# Minibinder substitutions against an actinomycete RNA ligase family protein

The target is a 2'-5' RNA ligase family protein from Actinomycetota.

Target sequence: MTAVPPHERRTFLLVPVAADALVADFRRRHHAASVASGLPPHITVLFPFAHGVNVARDRGAELAAHFAAIEPFEATLTGVGRFDHFVWLAPEPRERFVDLLTATRNRFPGSAAPEDVSRAPEPHLTIAAVAQDESTESVVASARFEFQPLLPFHFTVDSVWLYESREDRTWQMSSRFQLG

Starting binder: GFKEQERHLIAIIAESLEKLQNVGKDLAQFKKDVKDGKVGDLSDEEKKQAVADAERRHRLAQRVYKATIADTKARLPEVRRKARAAAAAGEPD

A model of the two together, with the target as the first chain:
Amino acid sequence: MTAVPPHERRTFLLVPVAADALVADFRRRHHAASVASGLPPHITVLFPFAHGVNVARDRGAELAAHFAAIEPFEATLTGVGRFDHFVWLAPEPRERFVDLLTATRNRFPGSAAPEDVSRAPEPHLTIAAVAQDESTESVVASARFEFQPLLPFHFTVDSVWLYESREDRTWQMSSRFQLG
Amino acid sequence: GFKEQERHLIAIIAESLEKLQNVGKDLAQFKKDVKDGKVGDLSDEEKKQAVADAERRHRLAQRVYKATIADTKARLPEVRRKARAAAAAGEPD
Repeated sequence: MTAVPPHERRTFLLVPVAADALVADFRRRHHAASVASGLPPHITVLFPFAHGVNVARDRGAELAAHFAAIEPFEATLTGVGRFDHFVWLAPEPRERFVDLLTATRNRFPGSAAPEDVSRAPEPHLTIAAVAQDESTESVVASARFEFQPLLPFHFTVDSVWLYESREDRTWQMSSRFQLG
Repeated sequence: GFKEQERHLIAIIAESLEKLQNVGKDLAQFKKDVKDGKVGDLSDEEKKQAVADAERRHRLAQRVYKATIADTKARLPEVRRKARAAAAAGEPD
């Protein structure tokens, strides 16, 4: 008899990006699973972060203190990128995002896979996970045609949100941590 | 500093308002050009499709610039408050 629960709660930390006006329709067409799961447009800070039933209660003060020490900043989405079958928008200034992601990874080192800790992060906002029966090149071209005239898209990085998984494989925001 | 951030947000609003006005003018001009036969040798069905595509791209641009203006305006009062507080703390009379 297994003692392991049938559901293993996952969490991650993300920067929400108020970019629905730009990307919501494209995400519904090309990243439907992420939209259906309840995730907003976002830039991942640390995933996986932790496994447990109440991360906000047990880690909330540590997270709040960590992010309070980091200055908020102005950012843009500036270009369309690709990796494998994923298409994304690249945020700038890249180094501010790298600093945020790296500082968080270093503060909470037991949360990430060991091989992920050794790689420099590549900040991105995913807008598509291209199905095997679709051309990734065609989706990239569509994204560039649709978005390039509207870039740069301005936003502010002033908080990091904690999301927790539910048994039905959807995500729910459980905490918000202000920068600065 | 916060004063620089305030200037940045004001510039974003001004830029977005200008772009919003320009996309409206660009759509109107494109529709006229299609009607006047200045956009290639298009069939009636091709003209309908070209206008529909232009209208869709216009709606996206309009939505994006309007949202940028609204979001930036919502953030501006807090940045102004911080800029004024910083000036009061750091400026000798």

All structures and effects on binding here are computed from predictions of the interface, and none is measured.

## The helix 2 face and the middle of helix 1

Round 1 makes Arg63Glu in the binder's helix 2, and computed binding goes down. Arg63 forms a salt bridge with target Asp25, rests against target Ala21 and hydrogen-bonds to its backbone. Glutamate only grazes Ala21, and its negative charge is probably a poor match for Asp25. The starting design remains the reference.

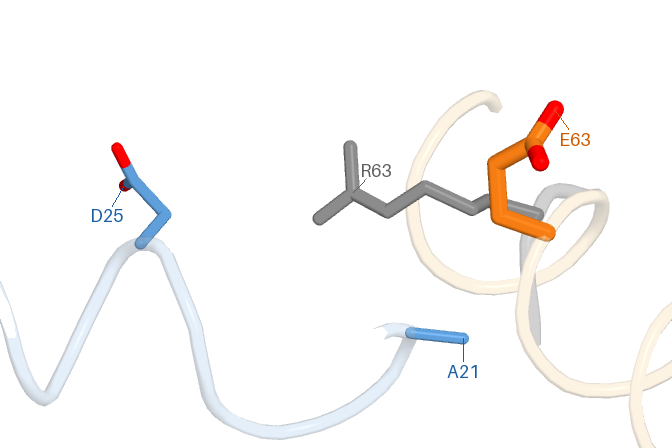
Arg63Glu near target Ala21 and Asp25, with the old side chain gray, the new one orange and target residues blue. Dashes in these pictures mark polar contacts in a single prediction; the text counts only contacts that most of the models share.

Round 2 tests Leu60Phe, also in helix 2. The modelled interface is about as good as before. Leucine lies against target Glu146 and Leu150, and the ring reaches target Leu22 and Phe147 as well. Those gains may be offset elsewhere, as binder Arg63 leaves target Ala21 and binder Arg75 loses its salt bridge to target Glu74. Leu60 stays.

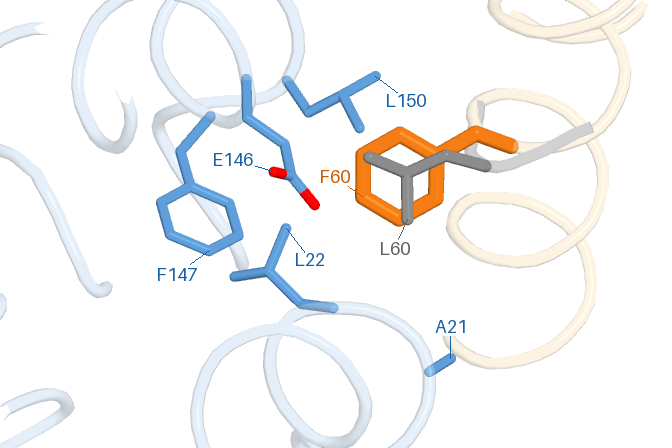
Leu60Phe among target Ala21, Leu22, Glu146, Phe147 and Leu150.

In round 3, Lys19Asn in helix 1 leaves computed binding essentially level. Neither side chain has a lasting contact with the target in these models, which fits the indifference. The reference keeps its lysine.

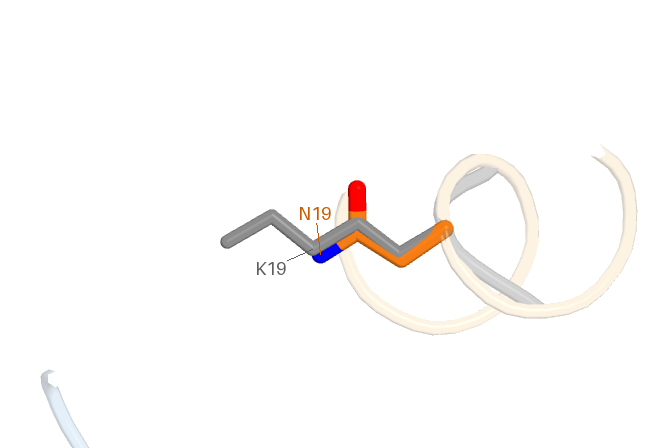
Lys19Asn, with no target residue near enough to draw.

## Helix 2 against the target's strands and helices

With Arg75Gln in round 4, the modelled interface deteriorates. Binder Arg75 meets the target's strands, forming a salt bridge with Glu74 and both packing against and hydrogen-bonding to Thr156. The shorter, neutral glutamine keeps only the hydrogen bond, suggesting that charge and reach matter here. Binder Arg57 also loses its hydrogen bond to the backbone of target Phe145. Arg75 is retained.

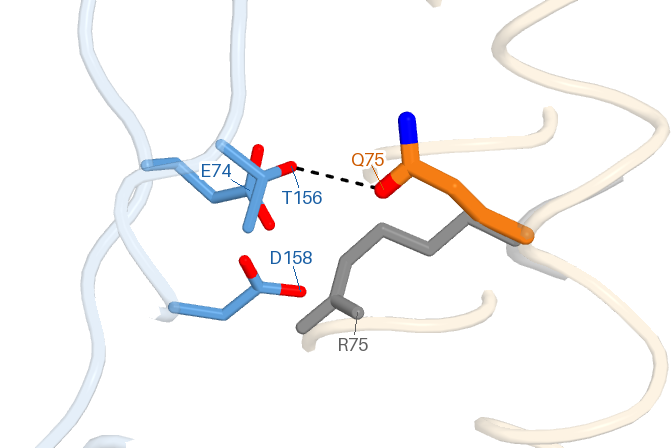
Arg75Gln beside target Glu74, Thr156 and Asp158.

Round 5 brings Val64Leu, and computed binding falls steeply. Valine sits against target Leu22 and Phe153, and leucine adds target Ala21 and Leu150. Meanwhile, binder Arg63 loses its hold on Ala21, and binder Arg56 comes close to the like-charged target Arg29. The extra bulk may disturb the seating of the helix, and valine stays.

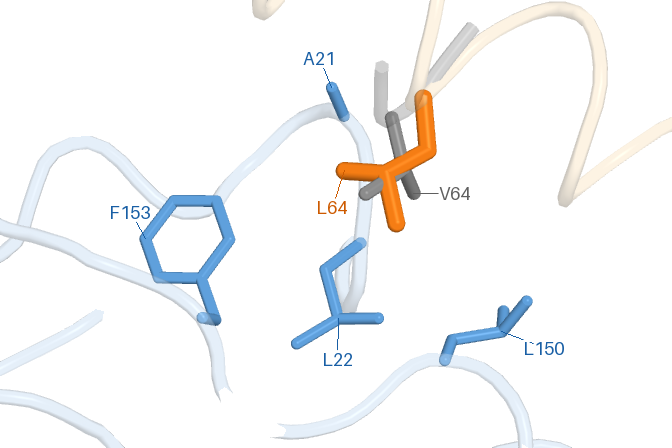
Val64Leu among target Ala21, Leu22, Leu150 and Phe153.

Round 6 tries Arg63Tyr. The modelled interface deteriorates badly. The prediction no longer places the binder reliably, so tyrosine's contacts cannot be read. An uncharged ring cannot reproduce the salt bridge to target Asp25, which may be part of the cause. The reference is unchanged.

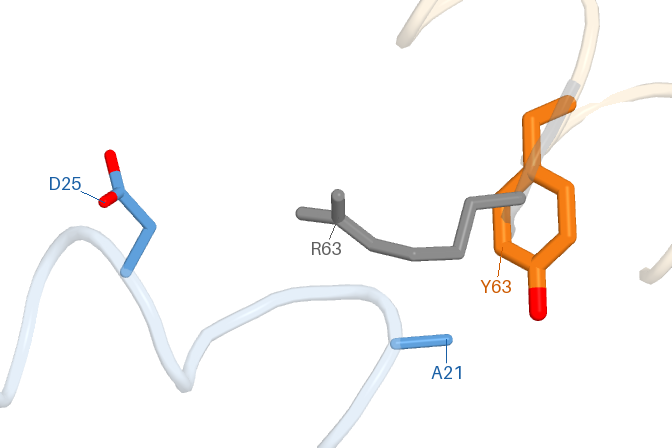
Arg63Tyr with target Ala21 and Asp25.

Ala61Leu, in round 7, sends computed binding down. Alanine just brushes target Leu150, while leucine presses against both it and target Pro149. Elsewhere, binder Gln5 loses its hydrogen bond to target Glu74, binder Ile12 leaves target His154, and binder Val64 leaves target Phe153. The larger side chain seems to gain local packing by shifting the binder, so alanine is kept.

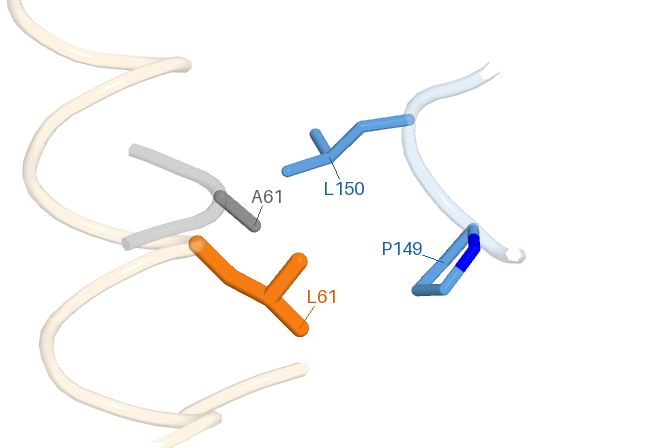
Ala61Leu next to target Pro149 and Leu150.

Round 8 substitutes Arg63His, and the modelled interface gets worse. Histidine still rests on target Ala21 but makes neither the backbone hydrogen bond nor the salt bridge to target Asp25. It is probably too short and too rarely charged to stand in for arginine, which remains.

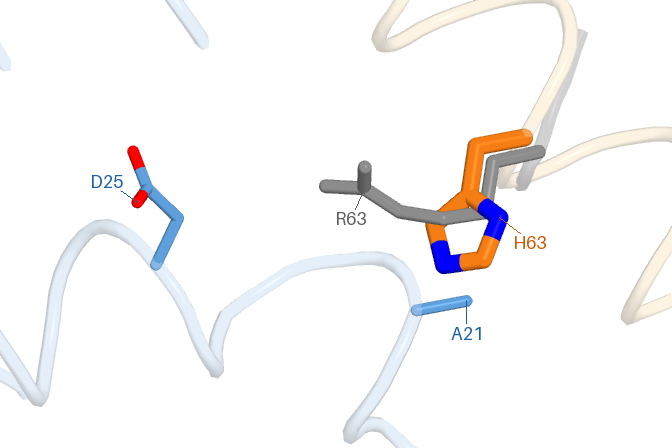
Arg63His near target Ala21 and Asp25.

For Val64Met in round 9, computed binding drops sharply. Methionine keeps valine's contacts with target Leu22 and Phe153 and adds target Leu150, while binder Arg57 loses its hydrogen bond to target Phe145. Since flexible methionine fares as poorly as leucine, the site appears to want a compact side chain. Val64 stays.

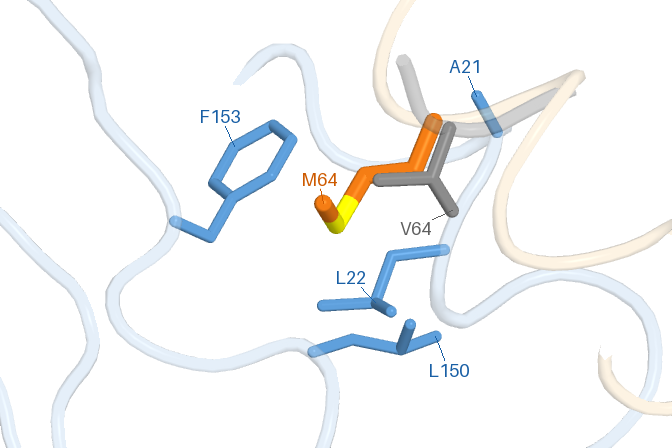
Val64Met among target Ala21, Leu22, Leu150 and Phe153.

Round 10 introduces Ala67Glu, about a turn further along helix 2. The modelled interface deteriorates severely. Alanine skims target Ala21, whereas glutamate lies firmly against it, and the bond from binder Arg57 to target Phe145 disappears again. Setting a larger, charged group against a nonpolar residue may be costly, though the contacts do not explain so large a drop. Alanine is retained.

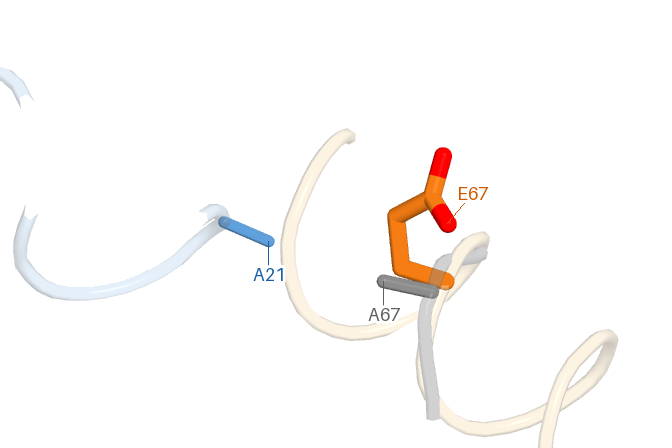
Ala67Glu beside target Ala21.

In round 11, Tyr65Met lowers computed binding. The tyrosine leans on target Leu150, which methionine hardly reaches, so the broad ring may cover this hydrophobic spot better. The starting design is still the reference.

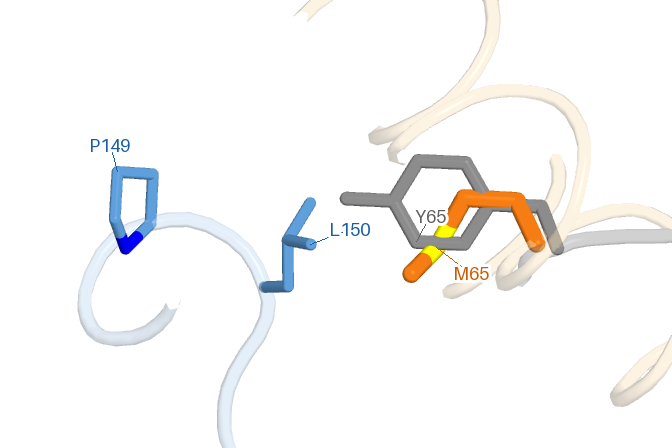
Tyr65Met near target Pro149 and Leu150.

## The start of helix 1 and the hydrophobic patch

Round 12 makes Gln5Leu near the start of helix 1, and computed binding goes up. Glutamine both touches and hydrogen-bonds to target Glu74, while leucine keeps only the packing. An exposed hydrogen bond may be worth little in competition with water, and leucine's preference for helices may help, but the contacts show no clear gain. The bond from binder Arg57 to target Phe145 is lost here too, so its loss is an unconvincing explanation for earlier declines. The Gln5Leu design becomes the reference.

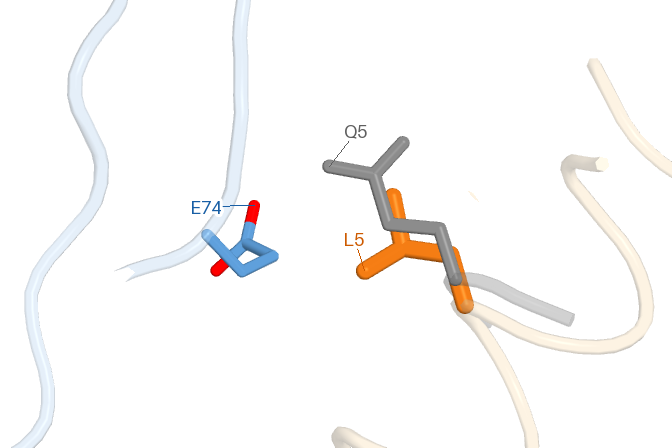
Gln5Leu beside target Glu74.

Round 13 applies Leu60Val to this reference. The modelled interface deteriorates. Leu60 now nestles against target Leu22, Glu146 and Leu150, whereas valine only brushes target Ala21 and Leu150. With phenylalanine tolerated earlier, this position seems to need at least leucine's reach. Leu60 stays.

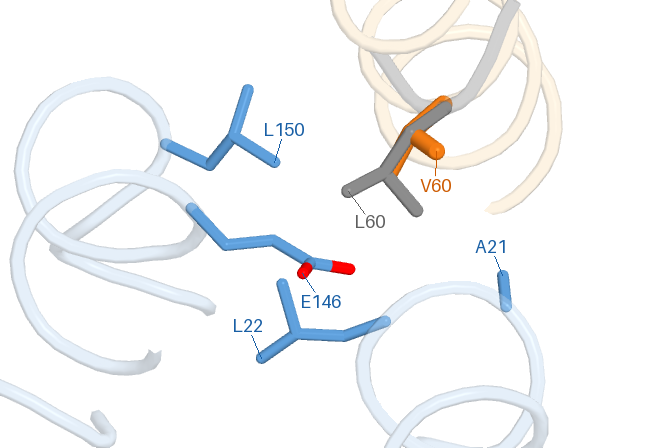
Leu60Val among target Ala21, Leu22, Glu146 and Leu150.

Round 14 repeats Tyr65Met, now alongside Leu5, and computed binding again goes down. This time methionine does pack against target Leu150, so losing that contact cannot explain both results. Binder Glu15 and Lys19 gain hydrogen bonds to target His154 and the backbone of target Leu151, respectively, but binder Arg63 leaves target Ala21 and binder Arg75 packs less on target Thr156. The ring may help hold the binder's shape, and tyrosine is kept.

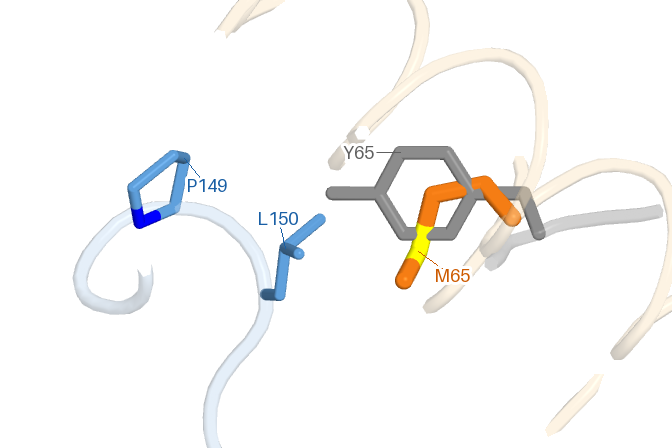
Tyr65Met with target Pro149 and Leu150.

With Arg63Trp in round 15, the modelled interface deteriorates sharply. As with tyrosine, no trustworthy placement of the binder emerges. All the replacements tried here give up a dependable positive charge facing target Asp25, and the large aromatic rings may add a problem of fit. Arg63 remains.

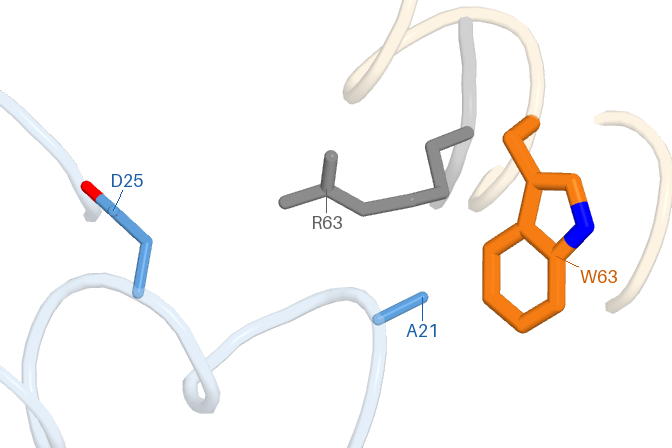
Arg63Trp near target Ala21 and Asp25.

## Along helix 1

Round 16 tests Phe30Leu in helix 1. The modelled interface improves. Neither residue makes a persistent contact with the target, so the effect is presumably indirect, perhaps through the way the binder's helices settle. Binder Glu15 gains a hydrogen bond to target His154, and binder Lys19 lies against target Leu150 and bonds to the backbone of target Leu151. Packing is lost between binder Leu60 and target Glu146, binder Tyr65 and target Leu150, and binder Arg75 and target Thr156. The same new hydrogen bonds accompanied a decline in round 14, so they are not a full explanation. The reference now carries Gln5Leu/Phe30Leu.

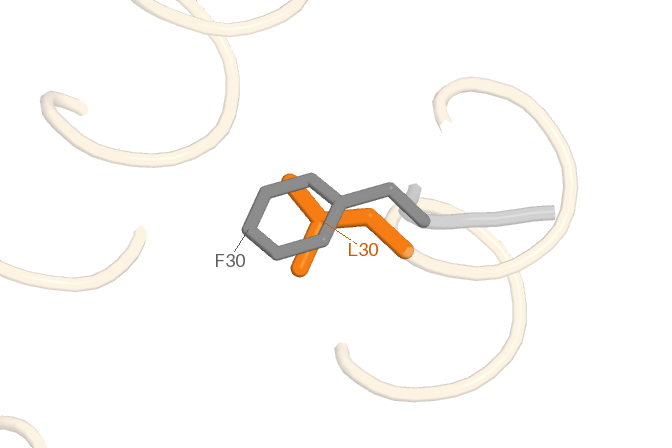
Phe30Leu, with the old binder overlaid on the new pose and no target residue near enough to draw.

In round 17, His8Lys in helix 1 leaves computed binding about where it was. Histidine only grazes target His154 in this reference, and lysine finds no stable partner, so there seems little to lose or gain. His8 stays.

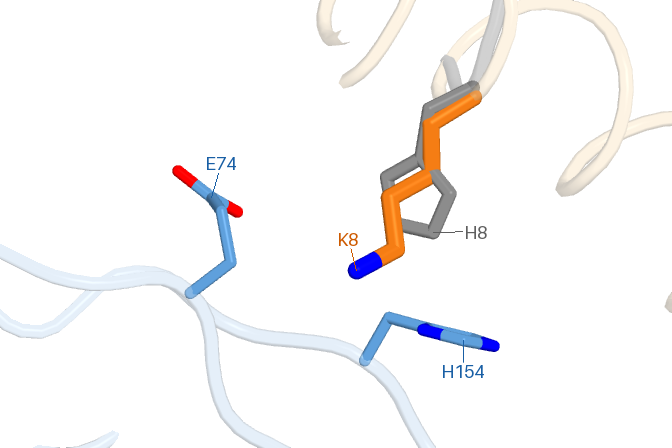
His8Lys near target Glu74 and His154.

## What the predictions favor

The best design is Gln5Leu/Phe30Leu. Its computed binding is far above that of the starting design, and its interface is predicted with confidence.

Final binder: GFKELERHLIAIIAESLEKLQNVGKDLAQLKKDVKDGKVGDLSDEEKKQAVADAERRHRLAQRVYKATIADTKARLPEVRRKARAAAAAGEPD

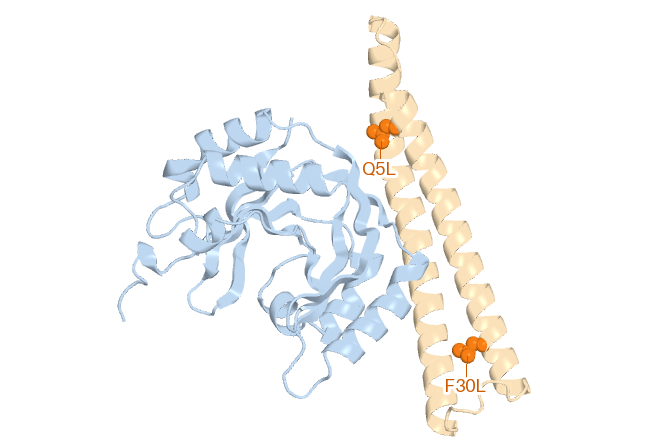
The final complex, with the target pale blue, the binder pale orange and the side chains that differ from the start as orange spheres.

The predictions favor closely fitted hydrophobic side chains on helix 2, facing target Leu22, Phe147, Leu150 and Phe153. Binder position 60 suits leucine and tolerates phenylalanine, while position 64 wants compact valine and positions 61 and 67 do better as alanine. Tyrosine is preferred to methionine at 65, although it has no firm target contact in the final model.

Around this patch, the models favor long, positively charged side chains, with binder Arg63 facing target Asp25 and binder Arg75 facing target Glu74 and Thr156. Binder Asp53, Arg56 and Arg57 also meet the target's Phe145 and Glu146 region, but their preferences are untested.

On helix 1, leucine is favored at position 5, against target Glu74, and at position 30, away from the interface. Binder Ile12 and Glu15 engage target His154. Binder Lys19 reaches target Leu150 and the backbone of the Leu151–Pro152 loop, contacts it lacked when asparagine was tolerated there.

The predictions argue against replacing Arg63 or Arg75, shrinking Leu60, enlarging Ala61 or Val64, and placing glutamate at 67. At binder positions 61, 64 and 67, added contact with the target comes with lower computed binding, so fit appears to matter more than bulk.